Designing a minibinder against Mytilus craniofacial development protein 2

The binder covers a surface of largely hydrophobic beta strands, bordered by loops and scattered charges, on craniofacial development protein 2 from Mytilus.

Target sequence, possibly a single domain: MIIVMGDMNAKIGSDNVGYEDVMGKNGYGVINENGELFRDYCQTNNIVICSSIFQHKDIHKYTWTSPDGNIKNQIDHITIDKRFRGSMEDVRSYRGADVGSDHELLISRVKLKLCRQRVNQGQKKKI

Starting binder, 65 residues: QRRRLRRIARRIARRLARRDRRRGRPPSYILFNFAGHNVAFAYDAATGRLREAEQLARPIHVVSL

Predicted starting complex, target first:
Amino acid sequence: MIIVMGDMNAKIGSDNVGYEDVMGKNGYGVINENGELFRDYCQTNNIVICSSIFQHKDIHKYTWTSPDGNIKNQIDHITIDKRFRGSMEDVRSYRGADVGSDHELLISRVKLKLCRQRVNQGQKKKI
Amino acid sequence: QRRRLRRIARRIARRLARRDRRRGRPPSYILFNFAGHNVAFAYDAATGRLREAEQLARPIHVVSL
Repeated sequence: MIIVMGDMNAKIGSDNVGYEDVMGKNGYGVINENGELFRDYCQTNNIVICSSIFQHKDIHKYTWTSPDGNIKNQIDHITIDKRFRGSMEDVRSYRGADVGSDHELLISRVKLKLCRQRVNQGQKKKI
Repeated sequence: QRRRLRRIARRIARRLARRDRRRGRPPSYILFNFAGHNVAFAYDAATGRLREAEQLARPIHVVSL
């Protein structure tokens, strides 16, 4: 299972028509040329853009702020192989960490090894 | 630097793990990325402590950009 995370320098926006199997509707902003290339690459390679999937306030989505503070973009992303999409539980940016950068921290939650099913007390179905 | 990222990330991860336990969520990895660096933490249910995870339970390869 490969997780790629960091600065993609790509805005993907919220419009996932034709790309529903690789991105959600919760991206911030408006897609740009790099975003079109990025989502096409992901679609061709069966990669899910997890930073577009989970619902958060906009302040927990954008990952970059311009020097004058007036422009905010989501250009840092987290991707996972489509086969393992179910292991990704959440993705957000985290402001206020005082990391001394115009980028925010990117945070994700990933299930431990047994993410397909939980052991029921007395009954198990493994799939 | 990576050392500062680790300290900040550990503090945030501890807060998030407490919230997850309170909500009854199963343990998970918490991954942080900043400036080409990553760090991962996992909650150890046996000890009740948060640990930095050098190797994830499956071969999970994290690539930072």

All structures and outcomes here are computed predictions, not laboratory measurements. Edits always refer to the binder, and each trial builds on the running best, initially the starting design.

1. Problem: Val39 has no steady target contact, while loop residue Pro59 shares a backbone hydrogen bond with target Met1. With p.Val39Phe and p.Pro59Asn, does predicted binding go down? Solution: No, it holds steady, and neither edit is kept. Phe39 finds no partner, and Asn59 retains the backbone bond, which apparently does not need proline.

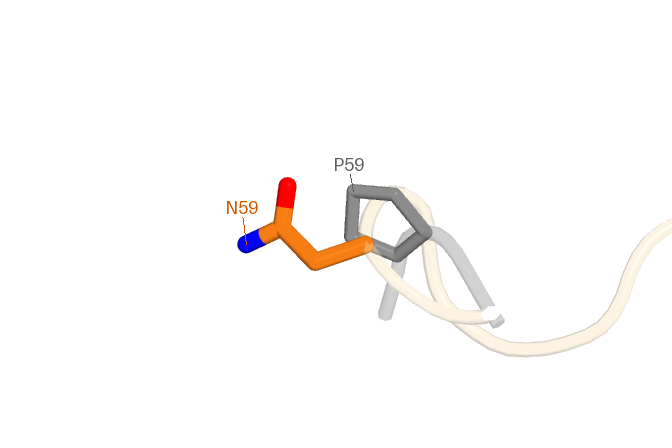
Close-up of p.Pro59Asn, old side chain gray and new orange; target residues, blue in close-ups, are too distant to appear here. Here and below, any dashes link polar atoms that lie close in one sampled model; the discussion ignores those that don't recur across predictions.

2. Problem: Strand residue Ala57 grazes target Lys113. If the binder carries p.Ala57Glu, does binding get stronger? Solution: No, predicted binding stays about the same, so Ala57 remains. Glutamate only brushes target Gln123 and Ile127, forming no salt bridge.

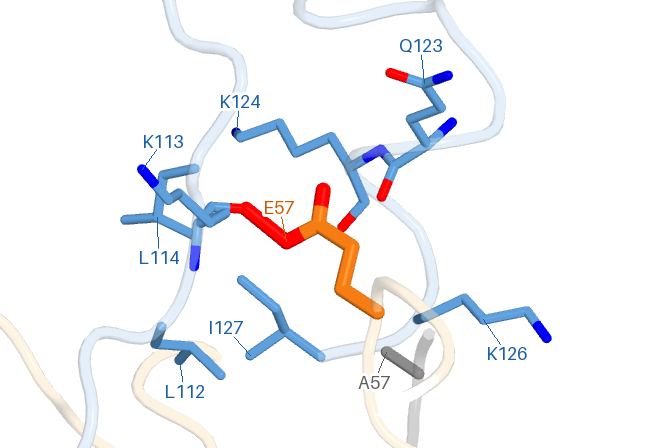
The p.Ala57Glu site with target Lys113, Gln123, Ile127 and their neighbours.

3. Problem: Loop residues Pro26 and Arg58 lack steady target contacts. What happens to binding with p.Pro26Ala and p.Arg58Gln? Solution: It is predicted to stay put, and both edits are dropped. The Ala26 backbone hydrogen-bonds to target Lys111, perhaps too peripherally to matter, and Gln58 stays free.

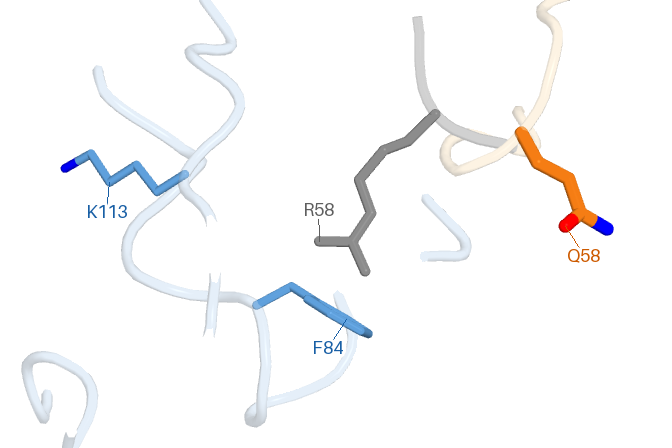
The p.Arg58Gln site with target Phe84 and Lys113.

4. Problem: In the helix, Leu5 skims target Leu105, and Leu16 skims target Ile107 and Arg109. Do p.Leu5Phe and p.Leu16Glu make the binder better? Solution: Probably not; it looks unchanged in the prediction, and the running best stands. Phe5 packs against Leu105 and Glu16 forms a salt bridge with Arg109, so the contacts do not explain the tie.

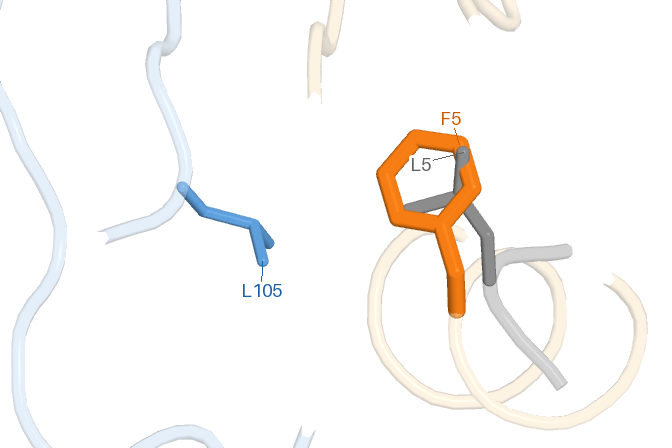
The p.Leu5Phe site with target Leu105.

5. Problem: Ile60, in the last strand, rests against target Met1. Assume p.Ile60Ser is introduced. Is binding predicted to drop? Solution: No, it is predicted to rise greatly, giving a new running best. The binder shifts, leaving Ser60 lightly touching target Val4, Met5, Gly6 and Met8. Binder Ala35, His37 and Leu56 gain contacts with target His103, Val99 and Val4 respectively, while the helix loses its hold on target Tyr94. The gain probably comes from this repositioning more than from serine's own contacts.

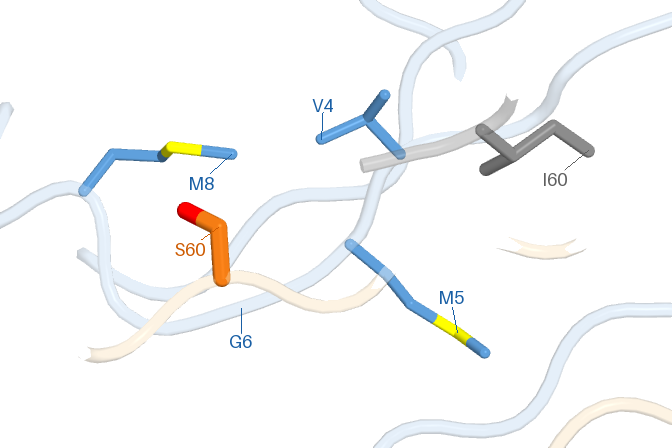
The p.Ile60Ser site, with the old binder laid onto the new pose, beside target Val4, Met5, Gly6 and Met8.

6. Problem: Arg25 sits near the like-charged target Arg109, Phe32 in the first strand covers target Leu105 and Ile107, and Ser60 grazes the stretch around target Met5. What is the binding outcome of p.Arg25Lys, p.Phe32Ala and p.Ser60Ala? Solution: A large predicted reduction, so none is kept. Lys25 has no partner, both alanines make only glancing contact, and the binder shifts, losing the contacts just gained. Stripping hydrophobic bulk from position 32 is a plausible cause, though not isolated.

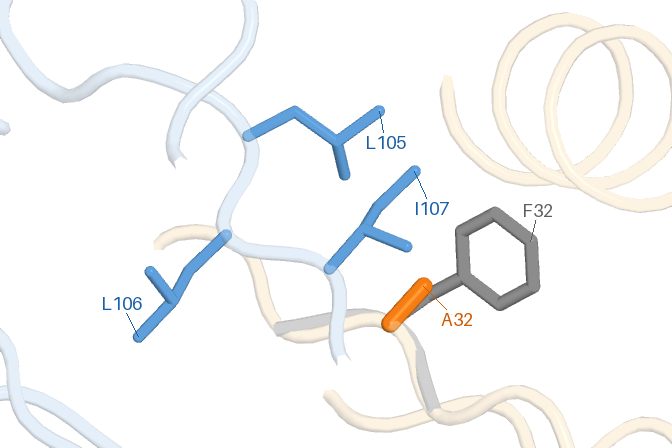
The p.Phe32Ala site with target Leu105, Leu106 and Ile107.

7. Problem: Strand residue Leu31 lies against target Ile3, Met5 and Val110 and pairs backbones with target Ser108. With p.Leu31Ile, does predicted binding go down? Solution: No, it holds steady, and Leu31 stays. Isoleucine retains the Met5 contact and backbone bond, which may suffice.

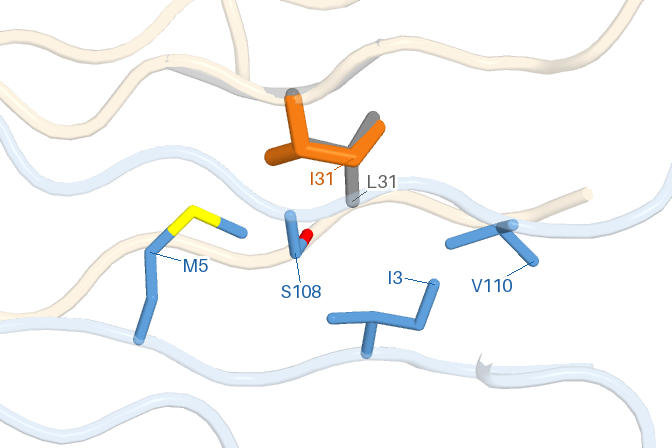
The p.Leu31Ile site with target Ile3, Met5, Ser108 and Val110.

8. Problem: Strand residue Asn33 touches target Met5 and pairs backbones with target Leu106; Ser64 brushes target Met1 and Ile2. If the binder carries p.Asn33Leu and p.Ser64Arg, does binding get stronger? Solution: Yes, it is predicted to strengthen, and both edits join the running best. Leu33 keeps those contacts and adds packing with target Gly6 and Leu106, while Arg64 lies against Ile2. Leucine probably suits this nonpolar patch better than an amide, but either edit could be responsible.

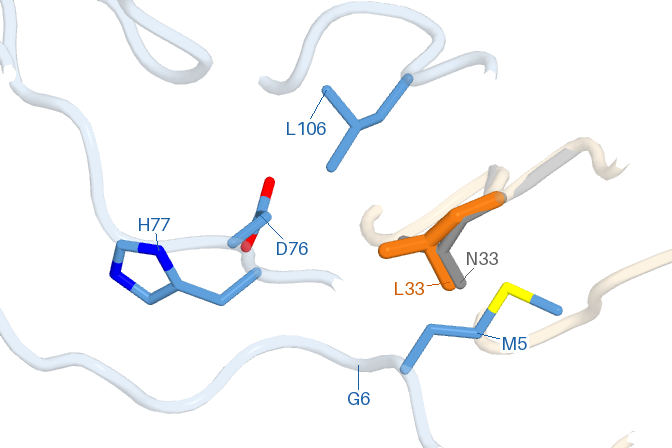
The p.Asn33Leu site with target Met5, Gly6, Asp76, His77 and Leu106.

9. Problem: Loop residue Ala46 just reaches target Leu112. What happens to binding with p.Ala46Asn? Solution: It is expected to stay put, so Ala46 remains. Asparagine makes no steady contact, suggesting a marginal position.

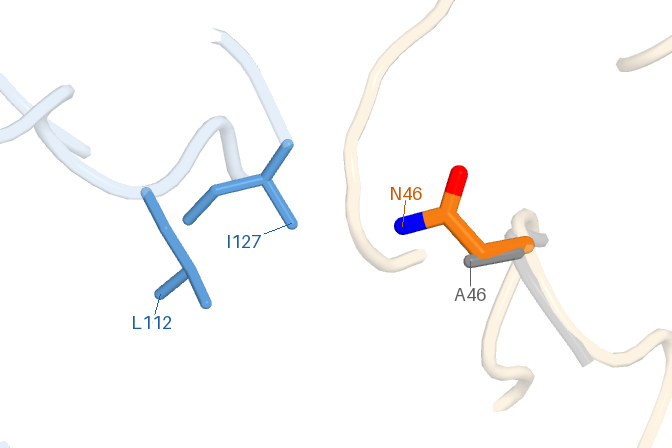
The p.Ala46Asn site with target Leu112 and Ile127.

10. Problem: Helix residue Arg4 hydrogen-bonds to the backbone of target Asp98, and Leu33 nestles against target Met5, Gly6 and Leu106. Do p.Arg4Ser and p.Leu33Trp make the binder better? Solution: Probably not; it looks worse in the prediction, and both are dropped. Ser4 loses the bond. Trp33 adds contacts with target Asp7 and Asp76, but binder Ala35 and Ala40 lose their packing on Asp76 and Met5. The large ring may crowd its neighbours, though losing Arg4 could contribute.

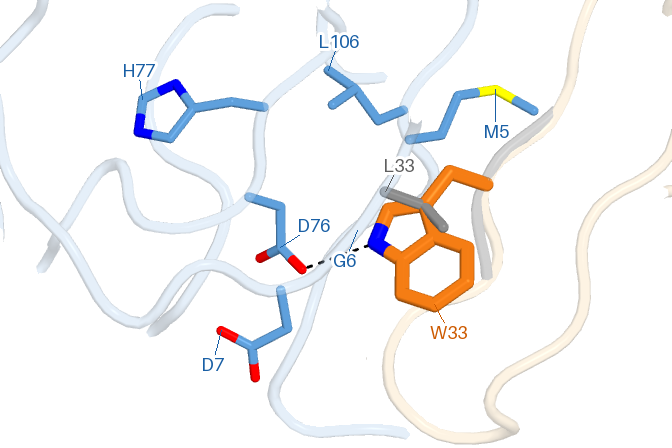
The p.Leu33Trp site with target Met5, Gly6, Asp7, Asp76 and Leu106.

11. Problem: Arg4 bonds to target Asp98, and Leu31 contacts target Ile3, Met5 and Val110. Assume p.Arg4Ile and p.Leu31Gln are introduced. Is binding predicted to drop? Solution: No, it is predicted to stay level, and neither is kept. Ile4 loses contact, while Gln31 keeps Ile3, Met5 and the backbone pairing and adds a hydrogen bond to target Ser108, possibly offsetting its polarity.

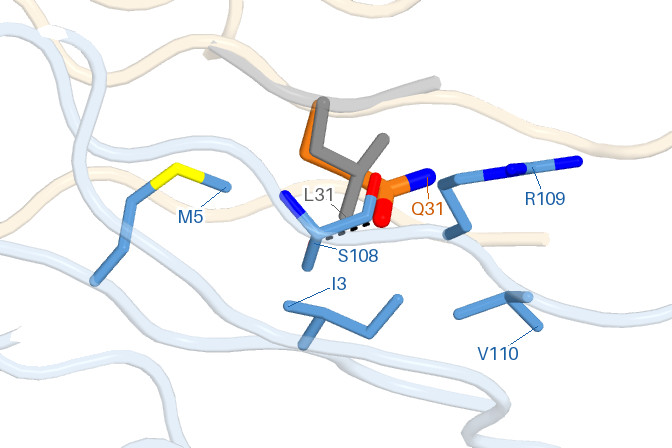
The p.Leu31Gln site with target Ile3, Met5, Ser108 and Val110.

12. Problem: Leu16 grazes target Tyr94, Asp20 forms a salt bridge with target Arg109, and Leu33 pairs backbones with target Leu106. What is the binding outcome of p.Leu16Tyr, p.Asp20Glu and p.Leu33Pro? Solution: A large predicted reduction, so the running best stands. Tyr16 hydrogen-bonds to target Asp90 and Arg109, and Glu20 keeps the bridge, but Pro33 loses the backbone bond. Proline lacks the amide hydrogen used in strand pairing, making it the likeliest cause.

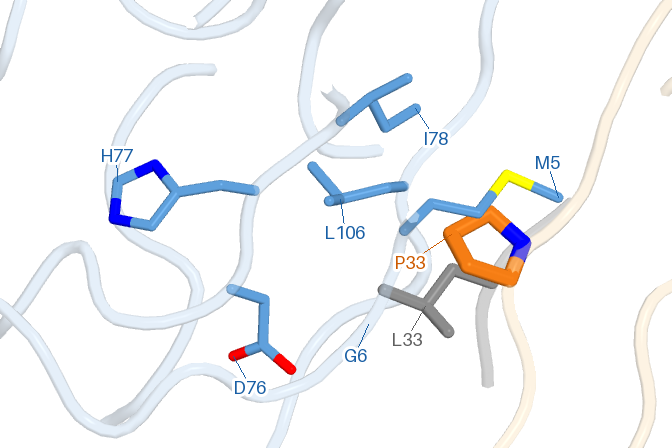
The p.Leu33Pro site with target Met5, Ile78, Leu106 and their neighbours.

13. Problem: Strand residue Ile30 skims target Ile107 and Ser108. With p.Ile30Leu, does predicted binding go down? Solution: No, it holds steady, and Ile30 stays. Leucine leans on target Arg109, which loses its bridge to binder Asp20, perhaps an even trade.

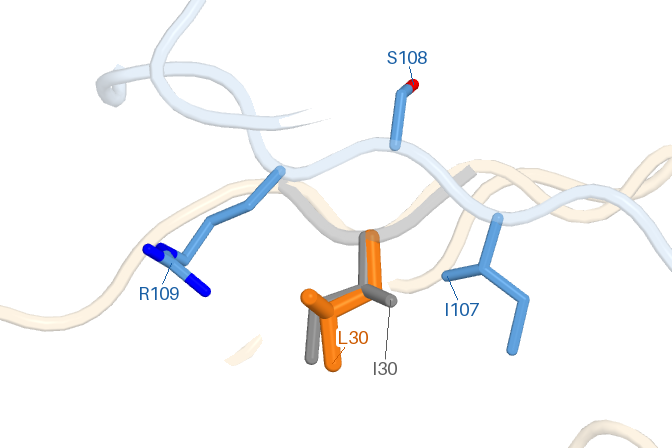
The p.Ile30Leu site with target Ile107, Ser108 and Arg109.

14. Problem: Helix residue Arg19 lies near target Arg109, and strand residue Phe34 covers target Val99 and Leu105. If the binder carries p.Arg19Glu and p.Phe34Asn, does binding get stronger? Solution: No, predicted binding stays about the same, and both are dropped. Glu19 removes the like-charge pairing but finds no partner. Asn34 hydrogen-bonds to the backbone of target His103 and Glu104, which may compensate for lost packing.

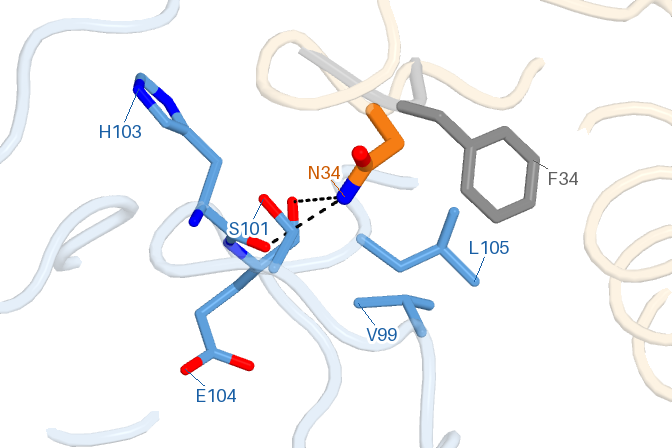
The p.Phe34Asn site with target Val99, His103, Glu104 and Leu105.

15. Problem: Leu5 brushes target Val99, and Ser28, opening the first strand, brushes target Glu89, Arg109, Val110 and Leu112. What happens to binding with p.Leu5Glu and p.Ser28Thr? Solution: It is predicted to stay put, so neither is kept. Glu5 has no steady contact and Thr28 meets target Lys111, apparently minor changes at the rim.

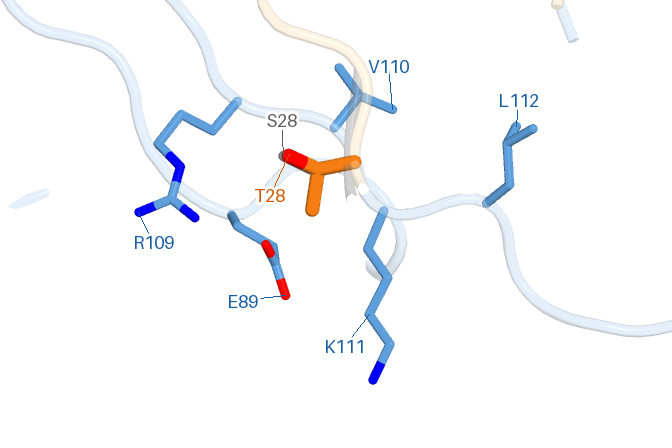
The p.Ser28Thr site with target Glu89 and Arg109 through Leu112.

16. Problem: Ser28 grazes the region around target Arg109, Phe34 covers target Val99 and Leu105, and loop residue Ala35 touches target Asp76 and His103. Do p.Ser28Ala, p.Phe34Tyr and p.Ala35Gly make the binder better? Solution: Probably not; the prediction looks unchanged, and the running best stands. Tyr34 preserves the ring's contacts, while Ala28 settles against Arg109, perhaps balancing the looser fit of Gly35.

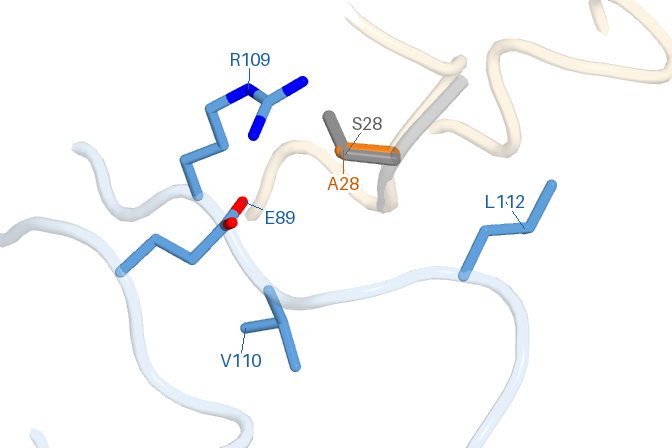
The p.Ser28Ala site with target Glu89, Arg109, Val110 and Leu112.

17. Problem: Loop residue Pro27 rests on target Leu112, which Ser28 also skims. Assume p.Pro27Ser and p.Ser28Ala are introduced. Is binding predicted to drop? Solution: No, it is predicted to stay level, and neither is kept. Ser27 gives up that packing, but Ala28 seems to compensate, contacting target Lys111 and Leu112 and pairing backbones with target Val110.

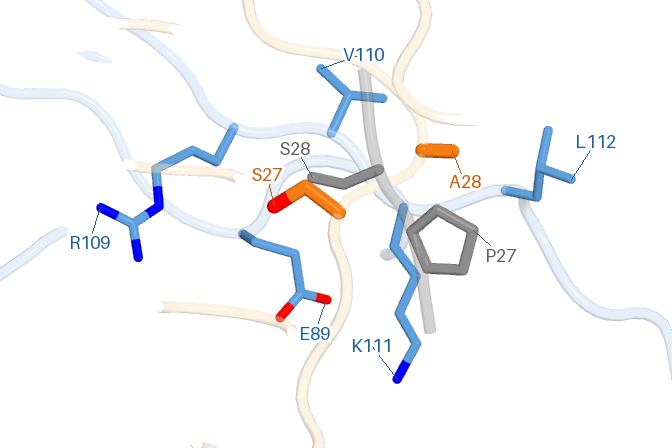
The p.Ser28Ala and p.Pro27Ser sites with target Glu89 and Arg109 through Leu112.

18. Problem: Pro27 rests on target Leu112, Phe32 covers target Leu105 and Ile107, and Ser60 grazes target Val4, Met5 and Met8. What is the binding outcome of p.Pro27Lys, p.Phe32Leu and p.Ser60Ile? Solution: A predicted improvement, and all three are kept. Lys27 forms a salt bridge with target Glu89 and lies along target Arg109 and Val110, while Leu32 preserves the hydrophobic cover. Ile60, the starting residue, now meets target Met8 instead of Met1, suggesting that its value depends on how the binder sits. No edit can be credited alone.

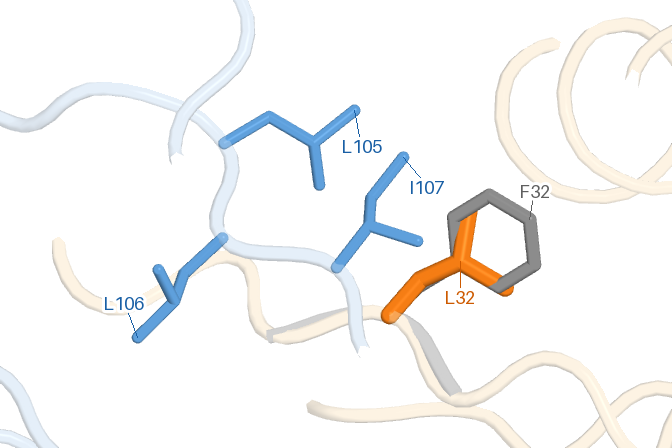
The p.Phe32Leu site with target Leu105, Leu106 and Ile107.

The overall best design comes from trial 18: QRRRLRRIARRIARRLARRDRRRGRPKSYILLLFAGHNVAFAYDAATGRLREAEQLARPIHVVRL

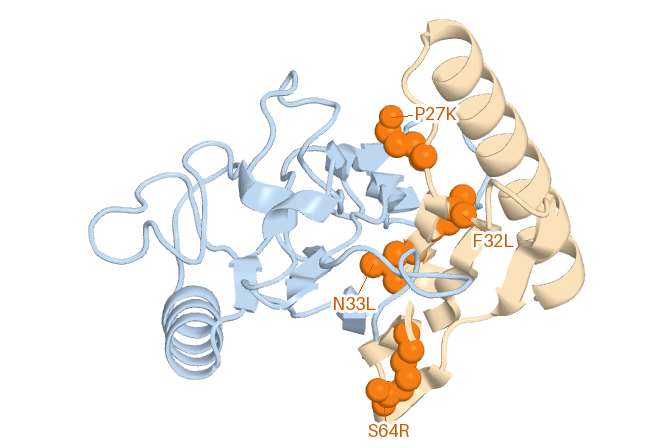
The final complex, target pale blue and binder pale orange, with side chains that differ from the start as orange spheres.

This design carries p.Pro27Lys, p.Phe32Leu, p.Asn33Leu and p.Ser64Arg. It is predicted to be far better than the start, with a confidently modelled interface.

The predictions favor a binder that pairs backbones with two target strands: binder residues 28, 29, 31 and 33 with target Val110, Ser108 and Leu106, and binder residues 61, 63 and 65 with target Met5, Ile3 and Met1. They favor leucine at binder position 33 over target Met5, and a substantial hydrophobic side chain at 32 over target Leu105 and Ile107. Around this core, binder Lys27 and Asp20 complement the charges of target Glu89 and Arg109, while binder Ile60 and Arg64 pack against target Met8 and Ile2. Binder positions 31 and 34 tolerate polar residues that find hydrogen bonds. The predictions disfavor proline or tryptophan at 33 and alanine at 32, though each is seen only alongside other edits.